Student: The target is the bacterial medium/long-chain acyl-CoA thioesterase YigI.

Target sequence: MQQKIEASLEKQGLMQTLGANITLVEEGKVIIECPFKEGLSQQNGYFHAGVMTSIVDSACGYAALTMMPPNAEVLTVEFKVNFLRGMKTEKVIAIGQVLKAGRTLTVCEGKVYEATGQKILANMTATMICMQ

Starting minibinder: GMTLFEAFAAVFSQITVDQRIQFVSYYDAMEEEEDEEKRQKKEAAFAAFLVKALKELGASDDDIKEYAKVLLKRQ

Tutor: All structures and outcomes here are computed, not measured.

Student: What does F8R do in the binder's first helix?

Tutor: Phe8 rests against the target's Thr104, Leu105 and Ile129. The mutation is predicted to weaken binding. Arg8 still reaches Leu105 and Ile129, but it and binder residues Tyr27 and Glu31 lose Thr104. A charged group probably suits this largely hydrophobic patch poorly.

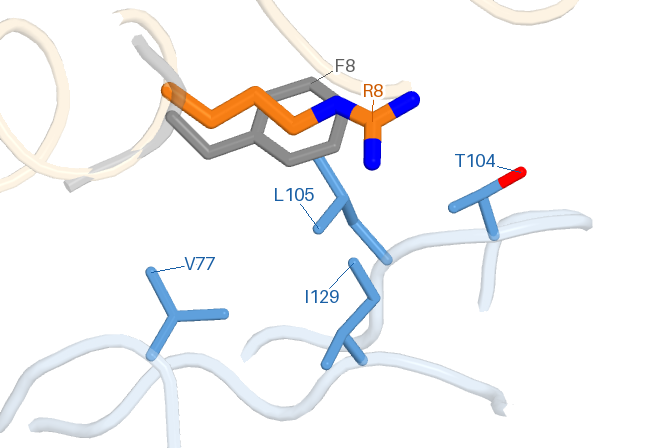
F8R near target Thr104, Leu105 and Ile129, with the old side chain gray, the new one orange and target residues blue. Here and below, any dashes link polar atoms that lie close in one sampled model; only those that persist from model to model count as bonds in the text.

Student: And R20K, in the second helix?

Tutor: Arg20 forms a salt bridge with target Glu78 and a hydrogen bond to Thr125. Lysine is predicted to strengthen binding greatly, making this the running best. It keeps the salt bridge and drops the hydrogen bond, so the contacts alone don't explain the gain. Perhaps its smaller charged tip fits more easily.

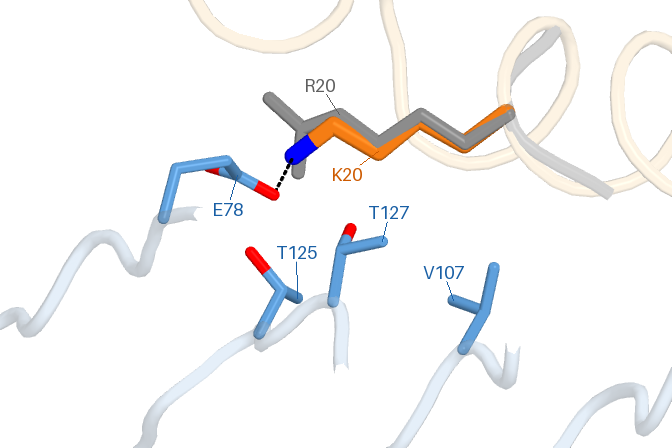
R20K with target Glu78, Val107, Thr125 and Thr127.

Student: What about I21K next door?

Tutor: Ile21 lies against target Lys100. Binding is predicted to weaken relative to the running best. Lys21 touches both Leu99 and Lys100 on the target, but bringing two positive charges together may outweigh the added contact.

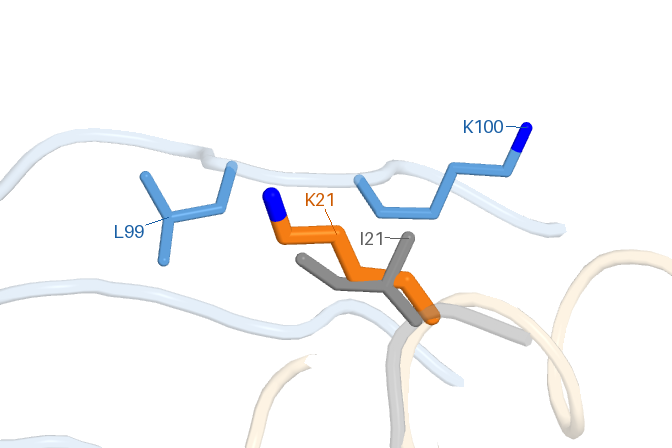
I21K beside target Leu99 and Lys100.

Student: How does V17I/E32D fare?

Tutor: At opposite ends of the second helix, Val17 contacts target Thr125 and Glu32 grazes target Arg103. Predicted binding is essentially unchanged, so neither mutation stays. Ile17 adds target Leu99 and Asp32 forms a salt bridge with Arg103, evidently without net benefit.

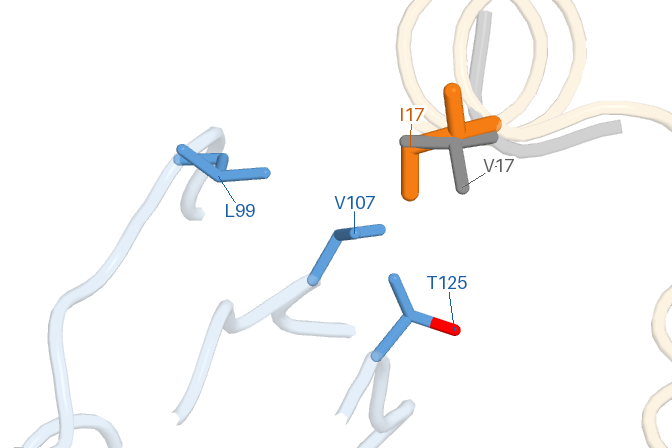
V17I with target Leu99, Val107 and Thr125.

Student: What happens with A10S/L57A?

Tutor: Neither Ala10, in the first helix, nor Leu57, in the third, consistently touches the target. The pair is predicted to strengthen binding and joins the running best. The replacements make no lasting contact either, though binder Ser25 gains a hydrogen bond to target Lys100. The effect may be indirect, and neither mutation can be credited alone.

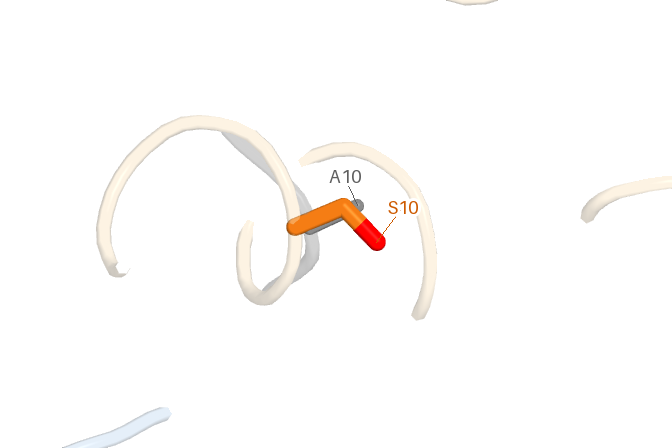
A10S, with no target residue near enough to draw.

Student: And F8I/A9S?

Tutor: Phe8 covers target Thr104, Leu105 and Ile129, while neighboring Ala9 brushes target Val77 and Glu78. This round is predicted to weaken binding. Ile8 retains only Leu105, Ser9 skims Val77, and binder Phe12 loses Leu105. Isoleucine may be too small to replace the ring, although serine could contribute.

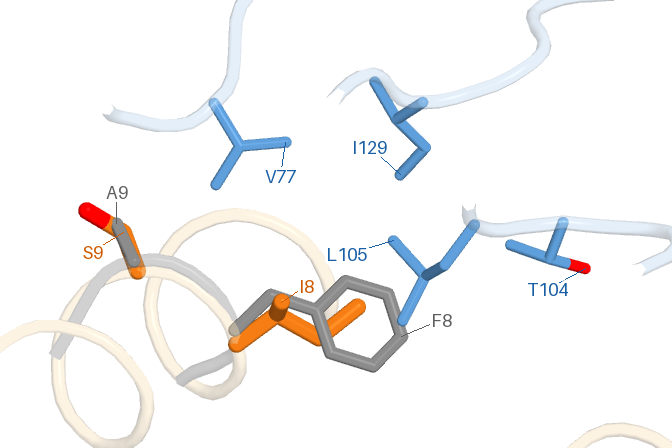
F8I/A9S with target Val77, Thr104, Leu105 and Ile129.

Student: What about F8W/V24Q?

Tutor: Phe8 occupies that same patch, and Val24, in the second helix, meets target Lys100. Together the mutations are predicted to weaken binding sharply. No reliable bound arrangement emerges, so the new contacts are unknown. Tryptophan's bulk, glutamine's polarity or both could be responsible.

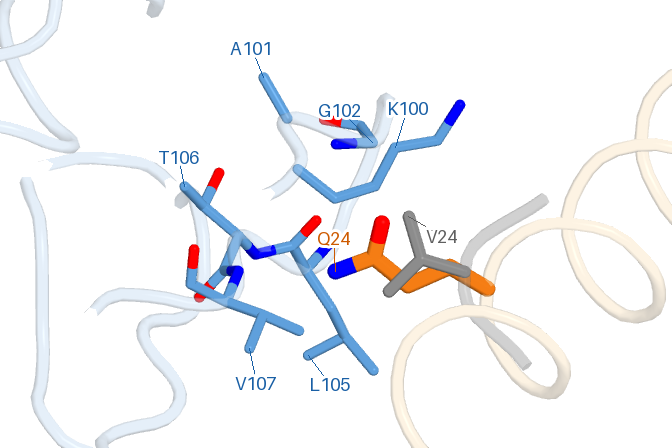
V24Q with nearby target residues including Lys100, Leu105 and Val107.

Student: What does F12L/E31Q do?

Tutor: In the first helix, Phe12 contacts target Glu78, Leu105 and Thr127; in the second, Glu31 hydrogen-bonds to target Thr104. Binding is predicted to strengthen, and both mutations carry forward. Leu12 keeps Glu78 and Thr127, Gln31 has no persistent partner, and binder Ser13 now reaches Glu78. The smaller leucine might let its helix settle better, but this round doesn't separate the two mutations.

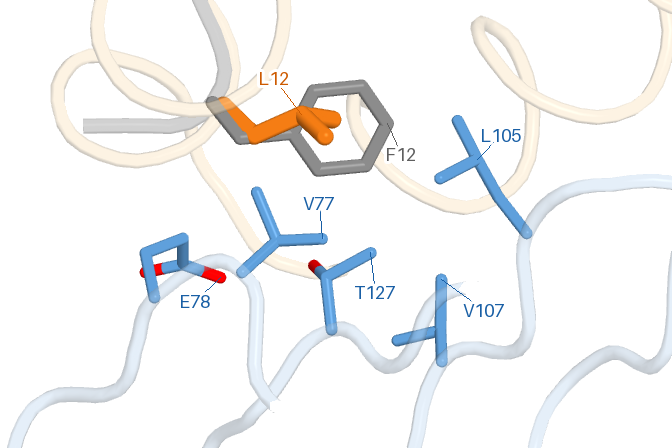
F12L near target Glu78, Leu105 and Thr127.

Student: And D28N, in the second helix?

Tutor: Asp28 sits against the target loop at Gly102 and Arg103, hydrogen-bonding to Arg103's backbone. Asparagine is predicted to weaken binding. It preserves that bond and the Gly102 contact but loses the packing against Arg103, and binder Ser25 releases target Lys100. Since contacts gained elsewhere don't compensate, a negative charge near Arg103 probably matters.

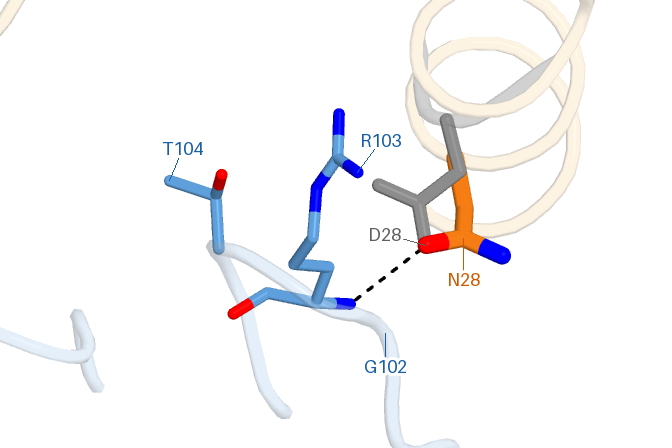
D28N beside target Gly102, Arg103 and Thr104.

Student: How about A9Y/D28Y?

Tutor: Ala9 lightly touches target Val77 and Glu78, and Asp28 holds that loop. This pair is predicted to weaken binding greatly. Both tyrosines press against their predecessors' partners, but the hydrogen bond to target Arg103's backbone disappears. Losing it and the charge is a plausible cause, though Tyr9's bulk may also hurt.

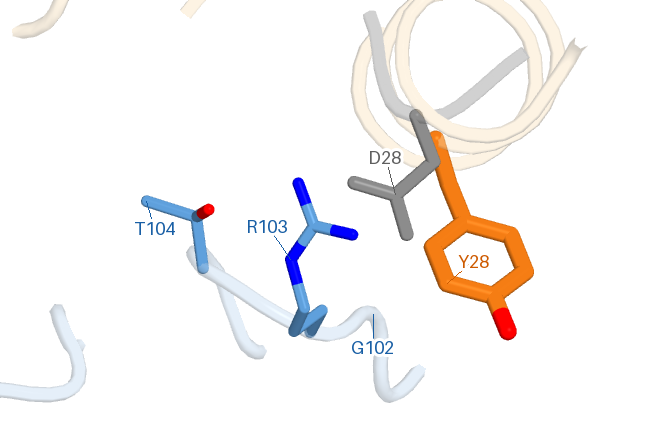
D28Y beside target Gly102, Arg103 and Thr104.

Student: What comes of S25D/A47G?

Tutor: Ser25, in the second helix, hydrogen-bonds to target Lys100; Ala47, in the third, has no regular target partner. Binding is predicted to stay about level, so the running best stands. Asp25 makes a salt bridge with Lys100, while Gly47 remains unengaged. The cost of shedding water may offset the charge pairing.

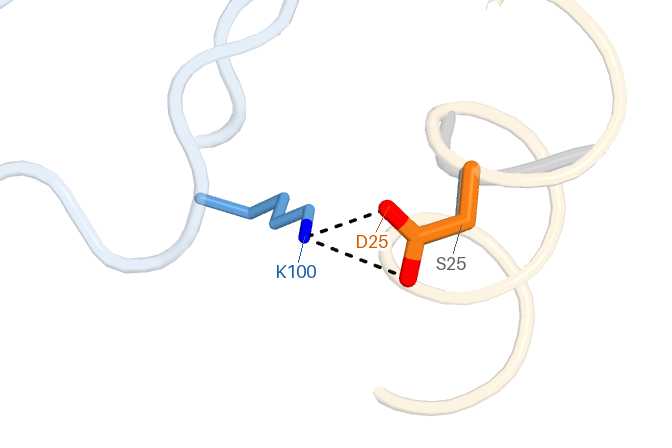
S25D with target Lys100.

Student: And K55R/E66R?

Tutor: Lys55 and Glu66, in the binder's third and fourth helices, lack stable target contacts. Predicted binding hardly moves, and the pair is dropped. Neither arginine engages the target, which probably explains why even a charge reversal is tolerated.

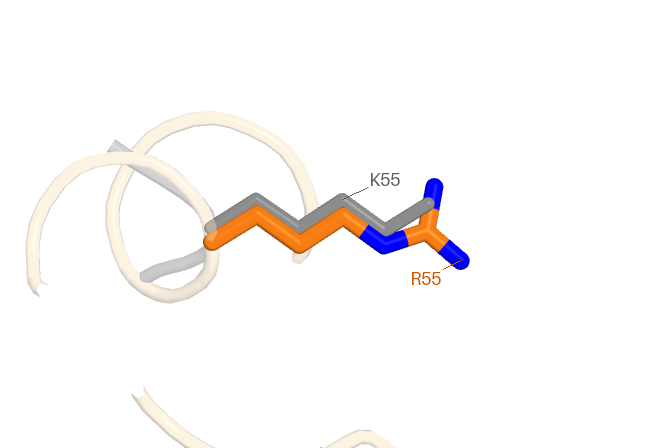
K55R, with no target residue close enough to show.

Student: What about F8E/E32H?

Tutor: Phe8 spans target Thr104, Leu105 and Ile129, and Glu32 just reaches target Arg103. These mutations are predicted to weaken binding. His32 settles against Arg103, but Glu8 only grazes target Val77 and Ile129. Lost hydrophobic coverage is the likely cause, consistent with F8R.

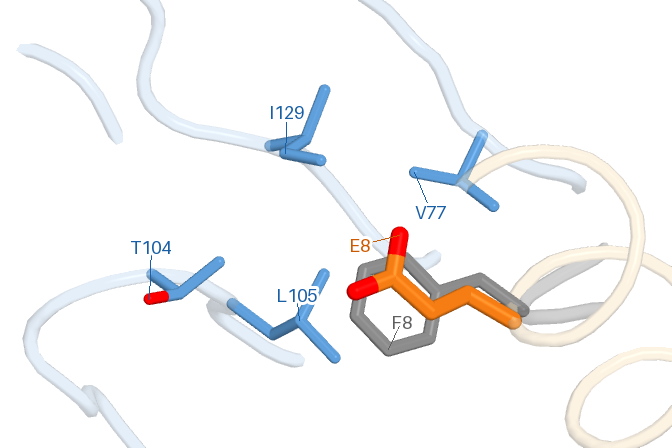
F8E with target Val77, Thr104, Leu105 and Ile129.

Student: How does D18E/S25D compare?

Tutor: In the second helix, Asp18 has no consistent target contact, and Ser25 hydrogen-bonds to target Lys100. No appreciable change in binding is predicted, so neither mutation is kept. Glu18 stays unengaged and Asp25 again forms the salt bridge, which seems no more useful than serine's hydrogen bond.

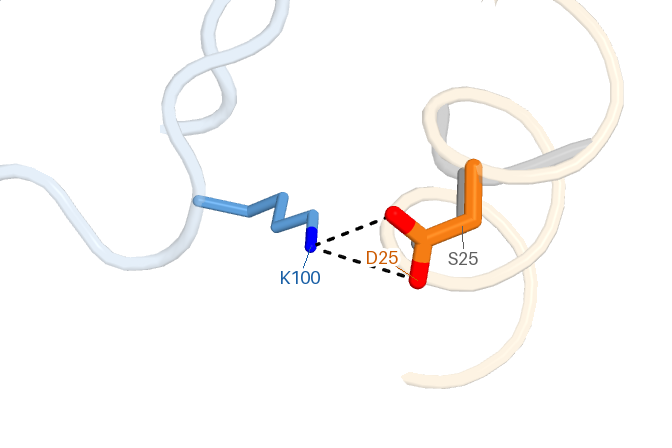
S25D beside target Lys100.

Student: And L12F/Y27H?

Tutor: Leu12 contacts target Glu78 and Thr127, while Tyr27, in the second helix, brushes target Thr104. The combination is predicted to weaken binding. Phe12 regains target Leu105 and His27 still brushes Thr104, but binder Ser13 loses Glu78 and binder Val24 loses Leu105. That fits a preference for leucine at 12, though histidine may share the blame.

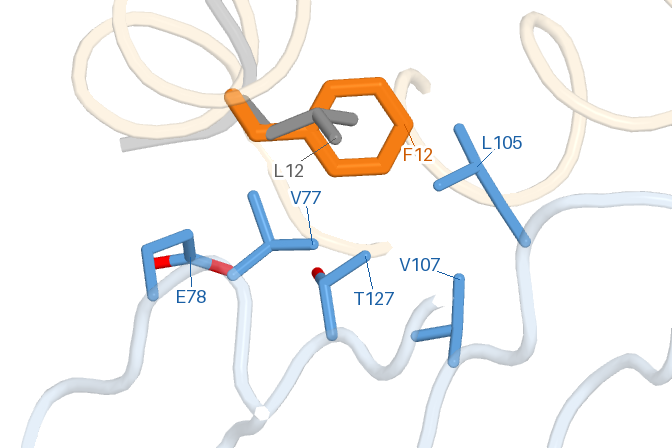
L12F near target Glu78, Leu105 and Thr127.

Student: What does V24T/Y27M do?

Tutor: Val24 nestles against target Lys100 and Leu105, and Tyr27 skims target Thr104. Binding is predicted to weaken here too. Thr24 keeps both partners, Met27 finds no lasting one, and binder Ser25 loses its hydrogen bond while Gln31 gains one to Thr104. A hydroxyl beside Leu105 or the missing aromatic ring could explain the result.

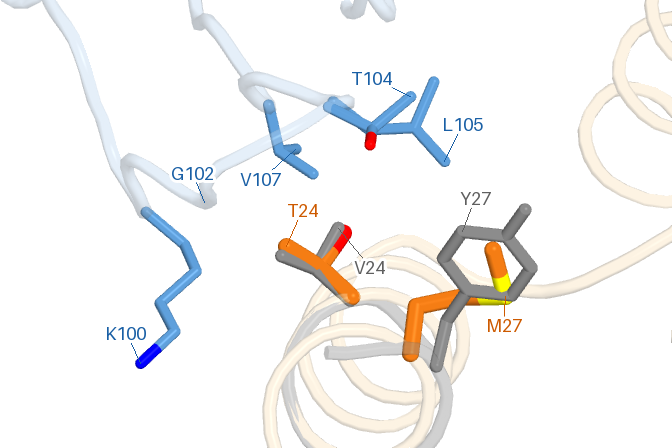
V24T/Y27M near target Lys100, Thr104 and Leu105.

Student: Which design ranks best overall?

Tutor: The one carrying A10S/F12L/R20K/E31Q/L57A, a set predicted to strengthen binding greatly over the start.

Its sequence: GMTLFEAFASVLSQITVDQKIQFVSYYDAMQEEEDEEKRQKKEAAFAAFLVKALKEAGASDDDIKEYAKVLLKRQ

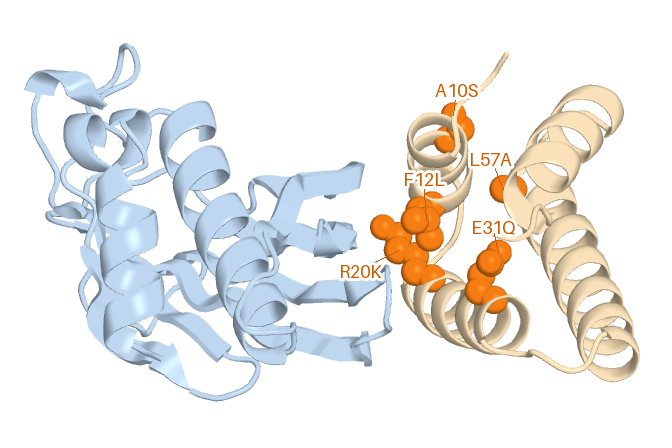
The final complex, with the target pale blue, the binder pale orange and side chains differing from the start as orange spheres.

Student: So what does this target want from a binder?

Tutor: The predictions favor two helices laying hydrophobic side chains across the target's strands. Binder Phe5, Phe8 and Phe23 together cover target Val77, Leu105 and Ile129, while binder Leu12 meets Thr127, Val17 meets Thr125, and Ile21 and Val24 lie against Lys100. Among polar contacts, they favor lysine over arginine at 20, opposite target Glu78, and aspartate at 28, against the target's Arg103 loop. Serine or aspartate serves at 25.

They argue against charge at 8, lysine at 21 and neutralizing Asp28. More tentatively, because the evidence comes from paired mutations, they favor phenylalanine over isoleucine or tryptophan at 8, leucine at 12, a nonpolar residue at 24 and tyrosine at 27.